# Nanobody design against a Veillonella L7Ae-family protein

A histidine on a β-strand stands out in this binding site, which also takes in the neighbouring loops and helices. The target is a ribosomal L7Ae/L30e/S12e/Gadd45 family protein from Veillonella, possibly one domain of it, and the binder is a nanobody (VHH). All structures and outcomes here were computed, and none was checked by experiment.

Target sequence: MNEDKILNLLGLAQRAGKVISGDFIVEKAIKRKEPKLVLLAGDCAANNEKKYTQLAETHQIPFHSIANKEALGTAIGKEVRVVVAVLDDGFAKAILKEIDR

Starting nanobody: QVQLQESGGGLVQAGGSLRLSCAASGTTSSIYLMGWYRQAPGKERELVAGIAGSGITFYADSVKSRFTISRDNAKNTVYLQMNSLKPEDTAVYYCAARVVVLFNKKYWGQGTQVTVSS

Folding the sequences together gives this model.
Amino acid sequence: MNEDKILNLLGLAQRAGKVISGDFIVEKAIKRKEPKLVLLAGDCAANNEKKYTQLAETHQIPFHSIANKEALGTAIGKEVRVVVAVLDDGFAKAILKEIDR
Amino acid sequence: QVQLQESGGGLVQAGGSLRLSCAASGTTSSIYLMGWYRQAPGKERELVAGIAGSGITFYADSVKSRFTISRDNAKNTVYLQMNSLKPEDTAVYYCAARVVVLFNKKYWGQGTQVTVSS
Repeated sequence: MNEDKILNLLGLAQRAGKVISGDFIVEKAIKRKEPKLVLLAGDCAANNEKKYTQLAETHQIPFHSIANKEALGTAIGKEVRVVVAVLDDGFAKAILKEIDR
Repeated sequence: QVQLQESGGGLVQAGGSLRLSCAASGTTSSIYLMGWYRQAPGKERELVAGIAGSGITFYADSVKSRFTISRDNAKNTVYLQMNSLKPEDTAVYYCAARVVVLFNKKYWGQGTQVTVSS
């Protein structure tokens, strides 16, 4: 797994308008089955981990823990972010490939 | 706990085809990503192809257009159709699965040998 490449792809996806972020916003989107991939910060609190694990399983959305809150926020030009979601199949495909590389 | 069983490996002439299967059992409801990896003698294990529960697929550049990954959700089984096989495709092929419950954890099969002769 190459985290720097994944974070760069996430930044490209954000500039293309294909990323949403933030606990409340991403939770709502998952319930509508809108995300193609959900990324959770590796240093998130245990309750966040449990919440998003259950949401991803319930709604069968690809889900992976990566990096940290500061790195996720920086990658998309924002403040600290616990969770981000990719809405586009093309970007999700590229990121999933790098996760499993 | 997830168990993976590969099948379909064997010896084939260059230009030929093989179809690999990987059946998942155990706590399979949480599998969100399955894939195929291969390891040739003296080389590191490398990604070949993957498929997400959503149907998203991806491929290593070396096998793109020749290999196709597919999934039968009812059987918890993934397939790798390998066409136009080359001697450099010779390797042990491993099935892998990622589950939602255990972040970043992969479960691996035992592997199946694919040998492509000239």

Numbering runs sequentially along each chain and follows no antibody scheme. Every substitution was in the nanobody, and each mutant was made from and compared with the best design so far, called the parent.

## 1. Y32->H + F58->R + V100->I

In CDR1, Y32 packed on target P62 and F63 and hydrogen-bonded to H64 and the F63 backbone. F58 in CDR2 lay against target K93, L96 and K97, and V100 in CDR3 against T53 and E57.

The mutant ranked lower, with no reliable pose. Two aromatic contacts had been altered at once, so no single substitution could be blamed.

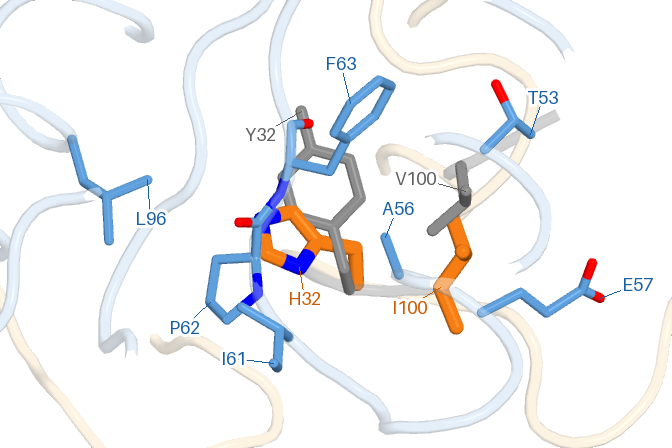
V100->I and Y32->H overlaid on the parent's pose near target T53, E57, P62 and F63, with old side chains gray, new ones orange and target residues blue. The close-ups each come from a single predicted structure, whose polar contacts are dashed; the description keeps to bonds found in a majority of the models.

## 2. R98->Q

R98 in CDR3 packed on target H64 and D100 and formed a salt bridge with the latter. Predicted binding was weaker with glutamine, and the complex could not be modelled with confidence. A shorter, neutral side chain cannot make that ion pair, which probably helped hold the nanobody in place.

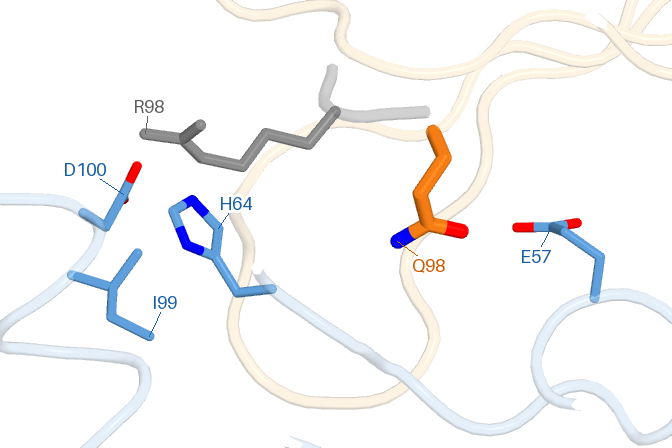
R98->Q beside target H64, I99 and D100.

## 3. R98->N + V100->L + N104->S

Besides the R98 salt bridge and the V100 contact with target T53 and E57, this mutant changed N104, which hydrogen-bonded to target H64 and the S65 backbone.

It was predicted to bind worse and had no dependable pose. Losing the arginine's charge might have been enough, as in mutant 2, but the other substitutions could have contributed.

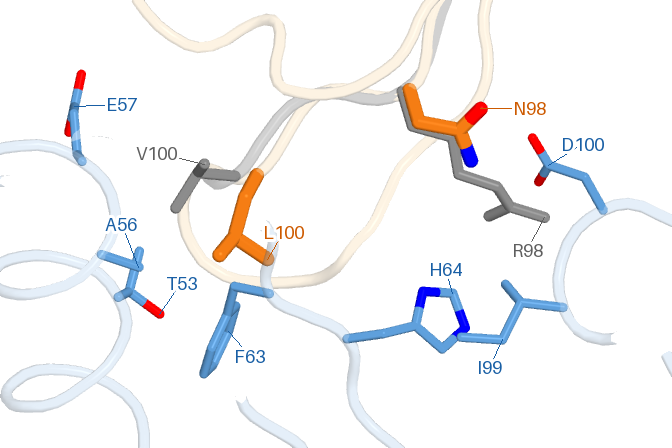
V100->L and R98->N overlaid on the parent's pose near target T53, E57, H64 and D100.

## 4. F58->R

The F58 ring rested on target K93, L96 and K97. Arginine alone at this position lowered the ranking and left the pose uncertain. Leucine and the hydrocarbon stems of lysines suit an aromatic partner, whereas a positive charge would probably be repelled by the lysine tips.

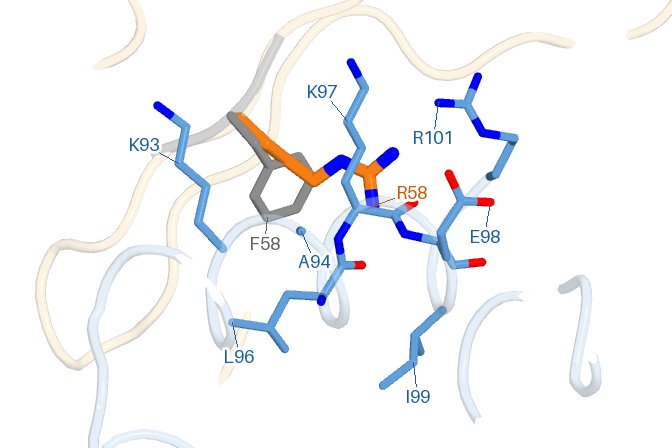
F58->R overlaid on the parent's pose near target K93, L96 and K97.

## 5. L33->K

L33 in CDR1 only grazed target L96 and D100. With lysine, predicted binding was weaker and no convincing pose emerged. Such light contacts did not explain the loss, although a charge may be hard to accommodate in this spot.

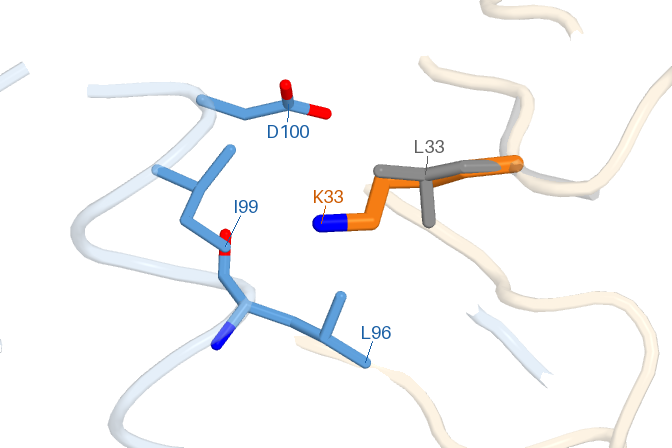
L33->K overlaid on the parent's pose near target L96, I99 and D100.

## 6. G53->N

G53 in CDR2 had no consistent contact with the target. The asparagine mutant ranked far higher and became the parent.

N53 packed on target Q60 and hydrogen-bonded to its backbone. Binder L33, S54 and I56 gained packing on target D100, P62 and L96, respectively, while F58 lost its packing on K93 and R98 its packing on D100. A side chain here probably filled empty space and settled CDR2 against the target loop.

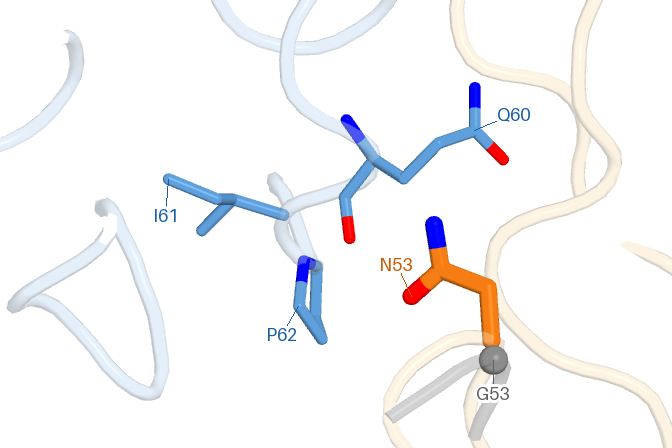
G53->N beside target Q60, I61 and P62.

## 7. L33->F

In the new parent, L33 packed on target D100. Phenylalanine was predicted to bind far worse, and the pose became unreliable. The rigid ring may have crowded the aspartate or the nanobody's own nearby side chains.

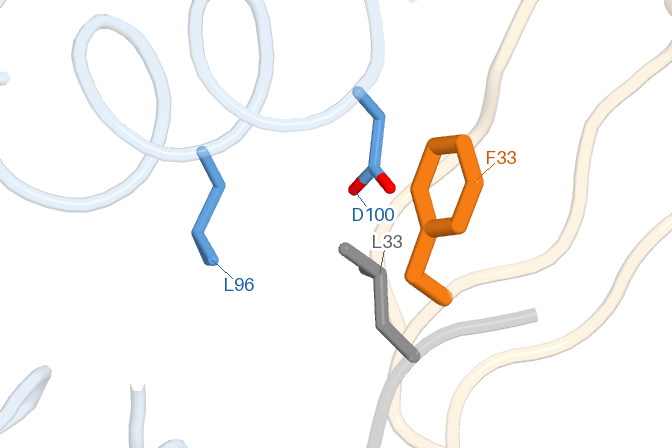
L33->F beside target L96 and D100.

## 8. T28->R + S29->Y + T57->Q

T28 and S29 in CDR1 brushed target E57, and T57 in CDR2 brushed target K93. The ranking fell sharply, and the nanobody could not be placed with confidence. All three replacements were larger, but the faint original contacts offered no clear explanation.

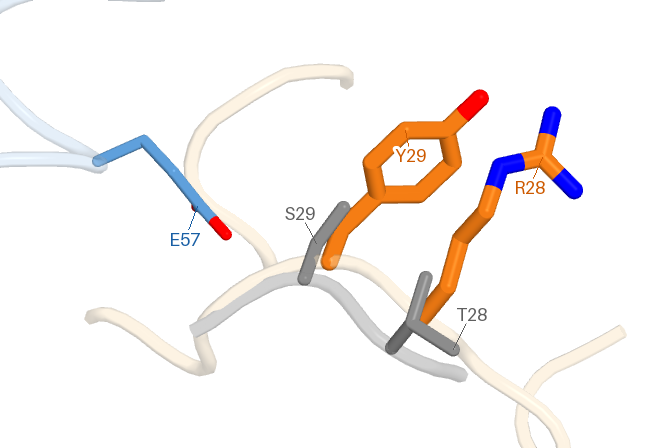
S29->Y and T28->R overlaid on the parent's pose near target E57.

## 9. S54->N

S54 in CDR2 packed on target P62. Predicted binding was stronger with asparagine, which was carried forward.

N54 kept the proline contact and added a hydrogen bond to the target K36 backbone, probably because its amide reached farther than the serine hydroxyl. Binder R98 gained packing and a backbone hydrogen bond at target I99, and S30 took up a contact with target E57 as V100 lost one.

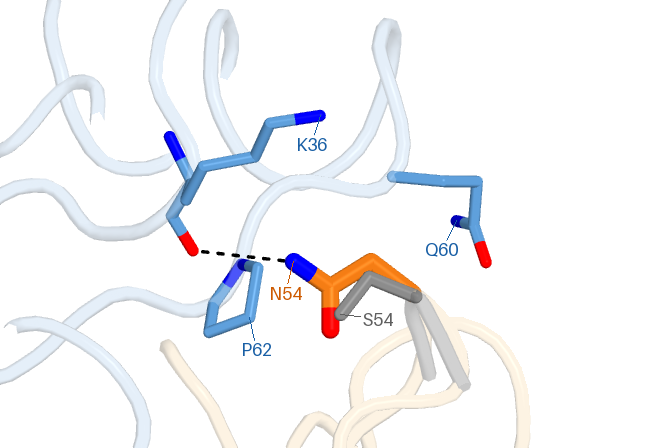
S54->N beside target K36, Q60 and P62.

## 10. N54->R

N54 lay on target P62, bonded to the K36 backbone. The arginine mutant ranked far lower and lacked a trustworthy pose. A long, positive side chain probably fitted poorly beside the lysine, where serine and asparagine had both found room.

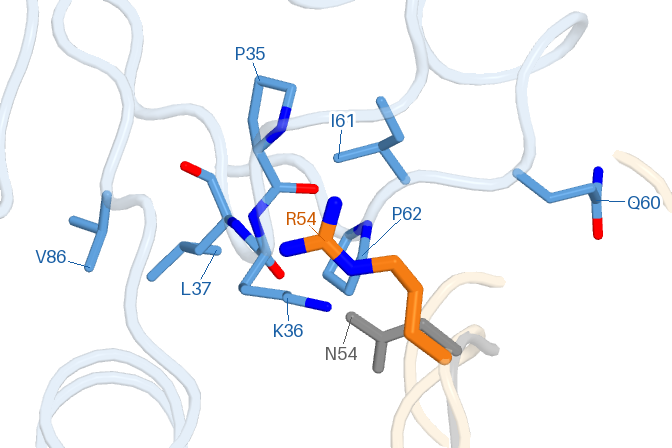
N54->R overlaid on the parent's pose near target K36, Q60 and P62.

## 11. S30->Y + N53->Y + I56->D

S30 touched target E57, N53 packed on Q60 and P62, and I56 in CDR2 sat on K93 and L96. Predicted binding was much weaker, with no reliable pose. Placing a carboxylate against leucine could have been costly, as could either bulky tyrosine; the effects were not separable.

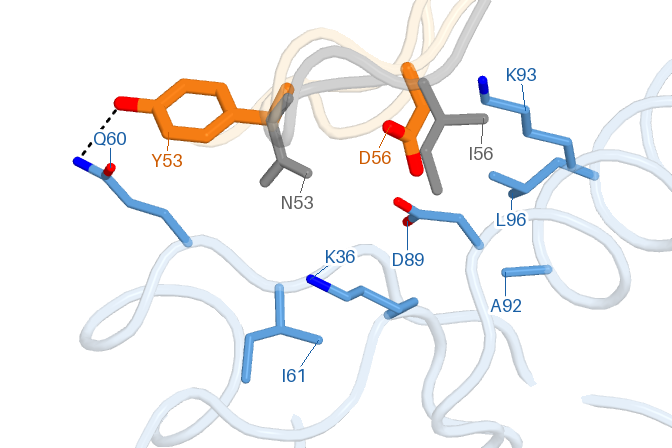
I56->D and N53->Y near target Q60, I61, K93 and L96.

## 12. S29->G

S29 made only glancing contact with target E57. The ranking was essentially unchanged, and the parent was retained. G29 still grazed E57, though binder S30 no longer packed on it. Neither serine contact appeared to matter much.

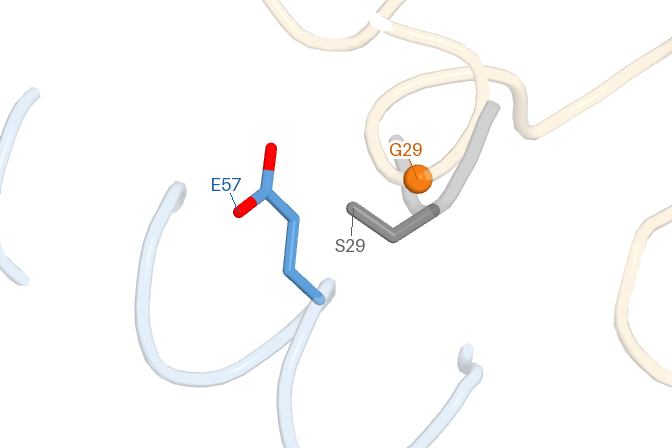
S29->G beside target E57.

## 13. F103->V

F103 in CDR3 packed on target L40, E49, F63 and S65. Valine left predicted binding about level and was not adopted. V103 had no steady contact with the target, so the ring apparently contributed less than its broad packing suggested.

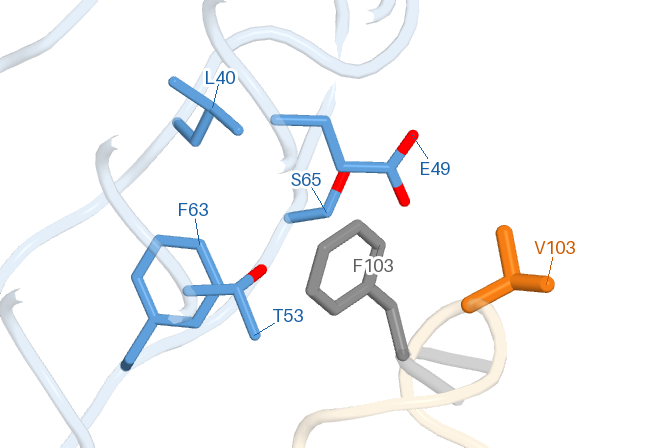
F103->V near target L40, E49, F63 and S65.

## 14. Y32->K + F103->Y + N104->Q

Y32 packed along target P62, F63 and H64, hydrogen-bonding to the last two. F103 covered the patch around target L40, and N104 by now only skimmed S65.

This mutant was predicted to bind far worse, and its pose was uncertain. Losing Y32 was a plausible cause, since lysine cannot reproduce its flat ring, but that substitution was never tried alone.

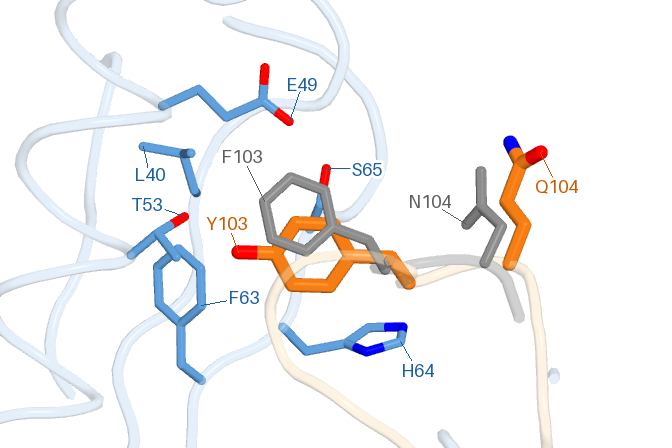
F103->Y and N104->Q overlaid on the parent's pose near target L40, F63, H64 and S65.

## 15. N53->D + Y59->D + N104->D

N53 packed on target Q60 and P62, Y59 in CDR2 bonded to K97 through its own backbone, and N104 lightly touched S65. The triple aspartate mutant ranked lower.

D53 kept only the Q60 contact and D104 had no steady partner, while D59 preserved the backbone bond, which needs no particular side chain. Binder F58 regained target K93, and R98 lost its packing on I99. Holding charges against uncharged parts of the target may have carried a cost.

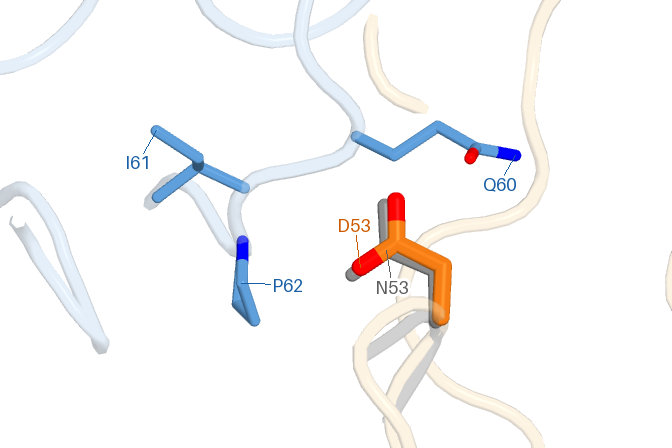
N53->D beside target Q60, I61 and P62.

## 16. S29->N + N53->V + F103->G

S29 grazed target E57, N53 lay on Q60 and P62, and F103 packed on L40, E49, F63 and S65. Together, the substitutions gave stronger predicted binding, and all three passed into the next parent.

N29 hydrogen-bonded through its backbone to target Q60, and V53 packed on I61 as well as Q60 and P62. G103 scarcely met target S65, but binder L102 now packed on G42, C44 and E49; L33 lost its packing on target D100. Valine may have suited the nonpolar part of the loop, and glycine may have let CDR3 reposition L102, but neither was tested alone.

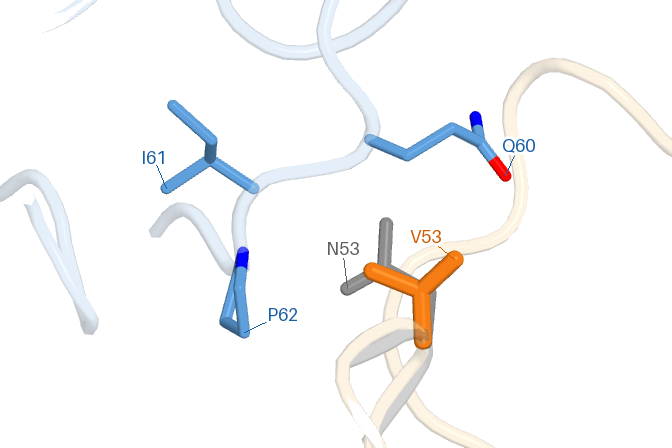
N53->V beside target Q60, I61 and P62.

## 17. V100->I

V100 now packed on target T53 and F63. Isoleucine ranked about the same, so valine stayed. I100 also reached target A56 and E57, while binder A52 lost contact with P62. There seemed to be room for the extra carbon, with no net benefit.

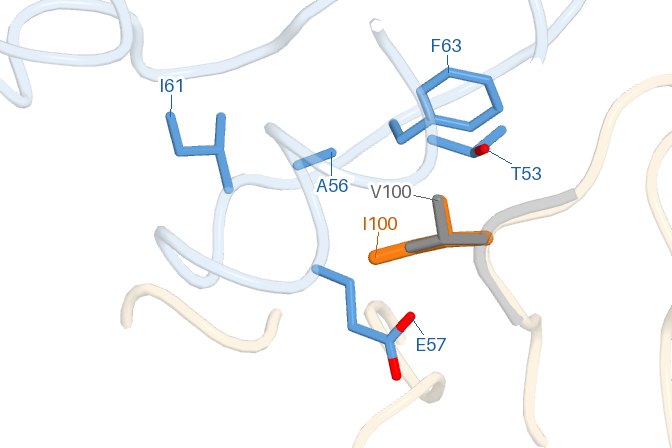
V100->I near target T53, A56, E57 and F63.

## 18. V53->Y + V101->L + N104->D

V53 packed on target Q60, I61 and P62, and V101 in CDR3 skimmed T53, F63 and S65. N104 again packed on target H64 and S65, hydrogen-bonding to H64 and the S65 backbone. Predicted binding was far weaker.

Y53 kept the loop packing and added hydrogen bonds to the target A56 and I61 backbones, but L101 only brushed T53 and D104 retained just the H64 bond. Binder S30 and L33 gained contacts with target E57 and D100. However, Y37 lost a hydrogen bond to D100, V100 lost F63 and L102 lost G42. The new bonds apparently did not offset poorer seating elsewhere, though no single substitution could be held responsible.

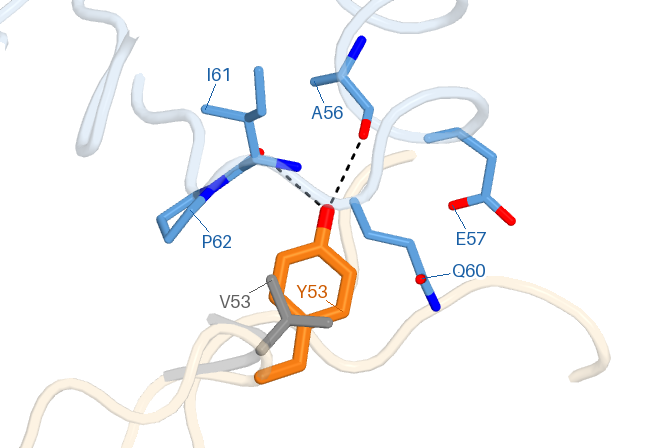
V53->Y near target A56, Q60, I61 and P62.

## 19. N29->S

The backbone of N29 hydrogen-bonded to target Q60. Restoring serine made no real difference to the ranking, and the parent was kept. S29 bonded to target E57 instead, which suggested that the gain in mutant 16 came mainly from position 53, position 103 or both.

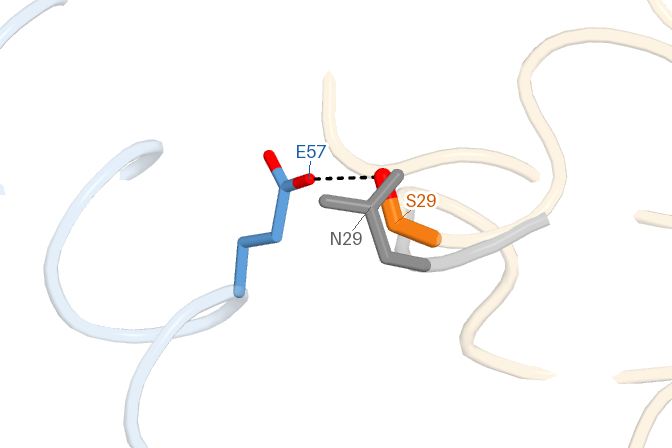
N29->S beside target E57.

## The best design

Mutant 16 was the best overall, ranking far above the start with a confidently predicted interface. It carried S29->N + G53->V + S54->N + F103->G.

Final nanobody: QVQLQESGGGLVQAGGSLRLSCAASGTTNSIYLMGWYRQAPGKERELVAGIAVNGITFYADSVKSRFTISRDNAKNTVYLQMNSLKPEDTAVYYCAARVVVLGNKKYWGQGTQVTVSS

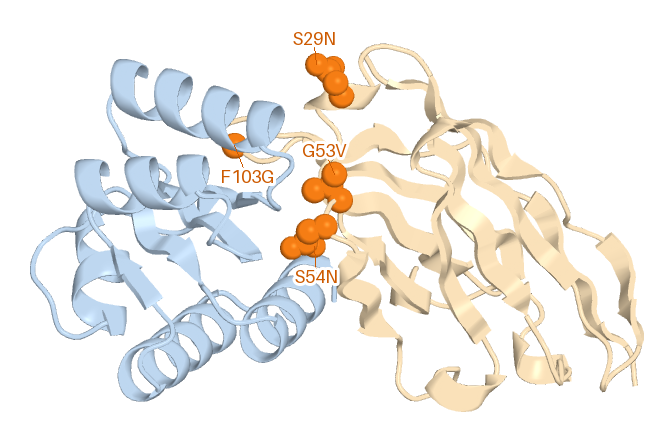
The final complex, with the target pale blue, the nanobody pale orange and side chains that differ from the start as orange spheres.

## What the predictions favor

Along the target's Q60–S65 stretch, the predictions favored a compact, uncharged side chain at binder position 53, either valine or asparagine, and asparagine at 54 to reach the target K36 backbone. Binder Y32 and N104 supplied hydrogen bonds to target H64 and the adjacent backbone. Every mutant that replaced either ranked lower, though always alongside other substitutions.

On the target's last helix, the models favored aromatic F58 against K93, L96 and K97, with hydrophobic I56 nearby, and positive R98 paired with target D100. Binder Y37 and K106 also engaged that aspartate, and D61 paired with target K97.

Binder L102 covered the patch around target L40 and C44, and no large residue was needed at 103. Position 29 accepted glycine, serine or asparagine, and position 100 valine or isoleucine.

The predictions argued against arginine at 54 or 58, lysine or phenylalanine at 33, and loss of the charge at 98. Tyrosine at 53 and added aspartates were also disfavored, although that evidence came only from combined substitutions.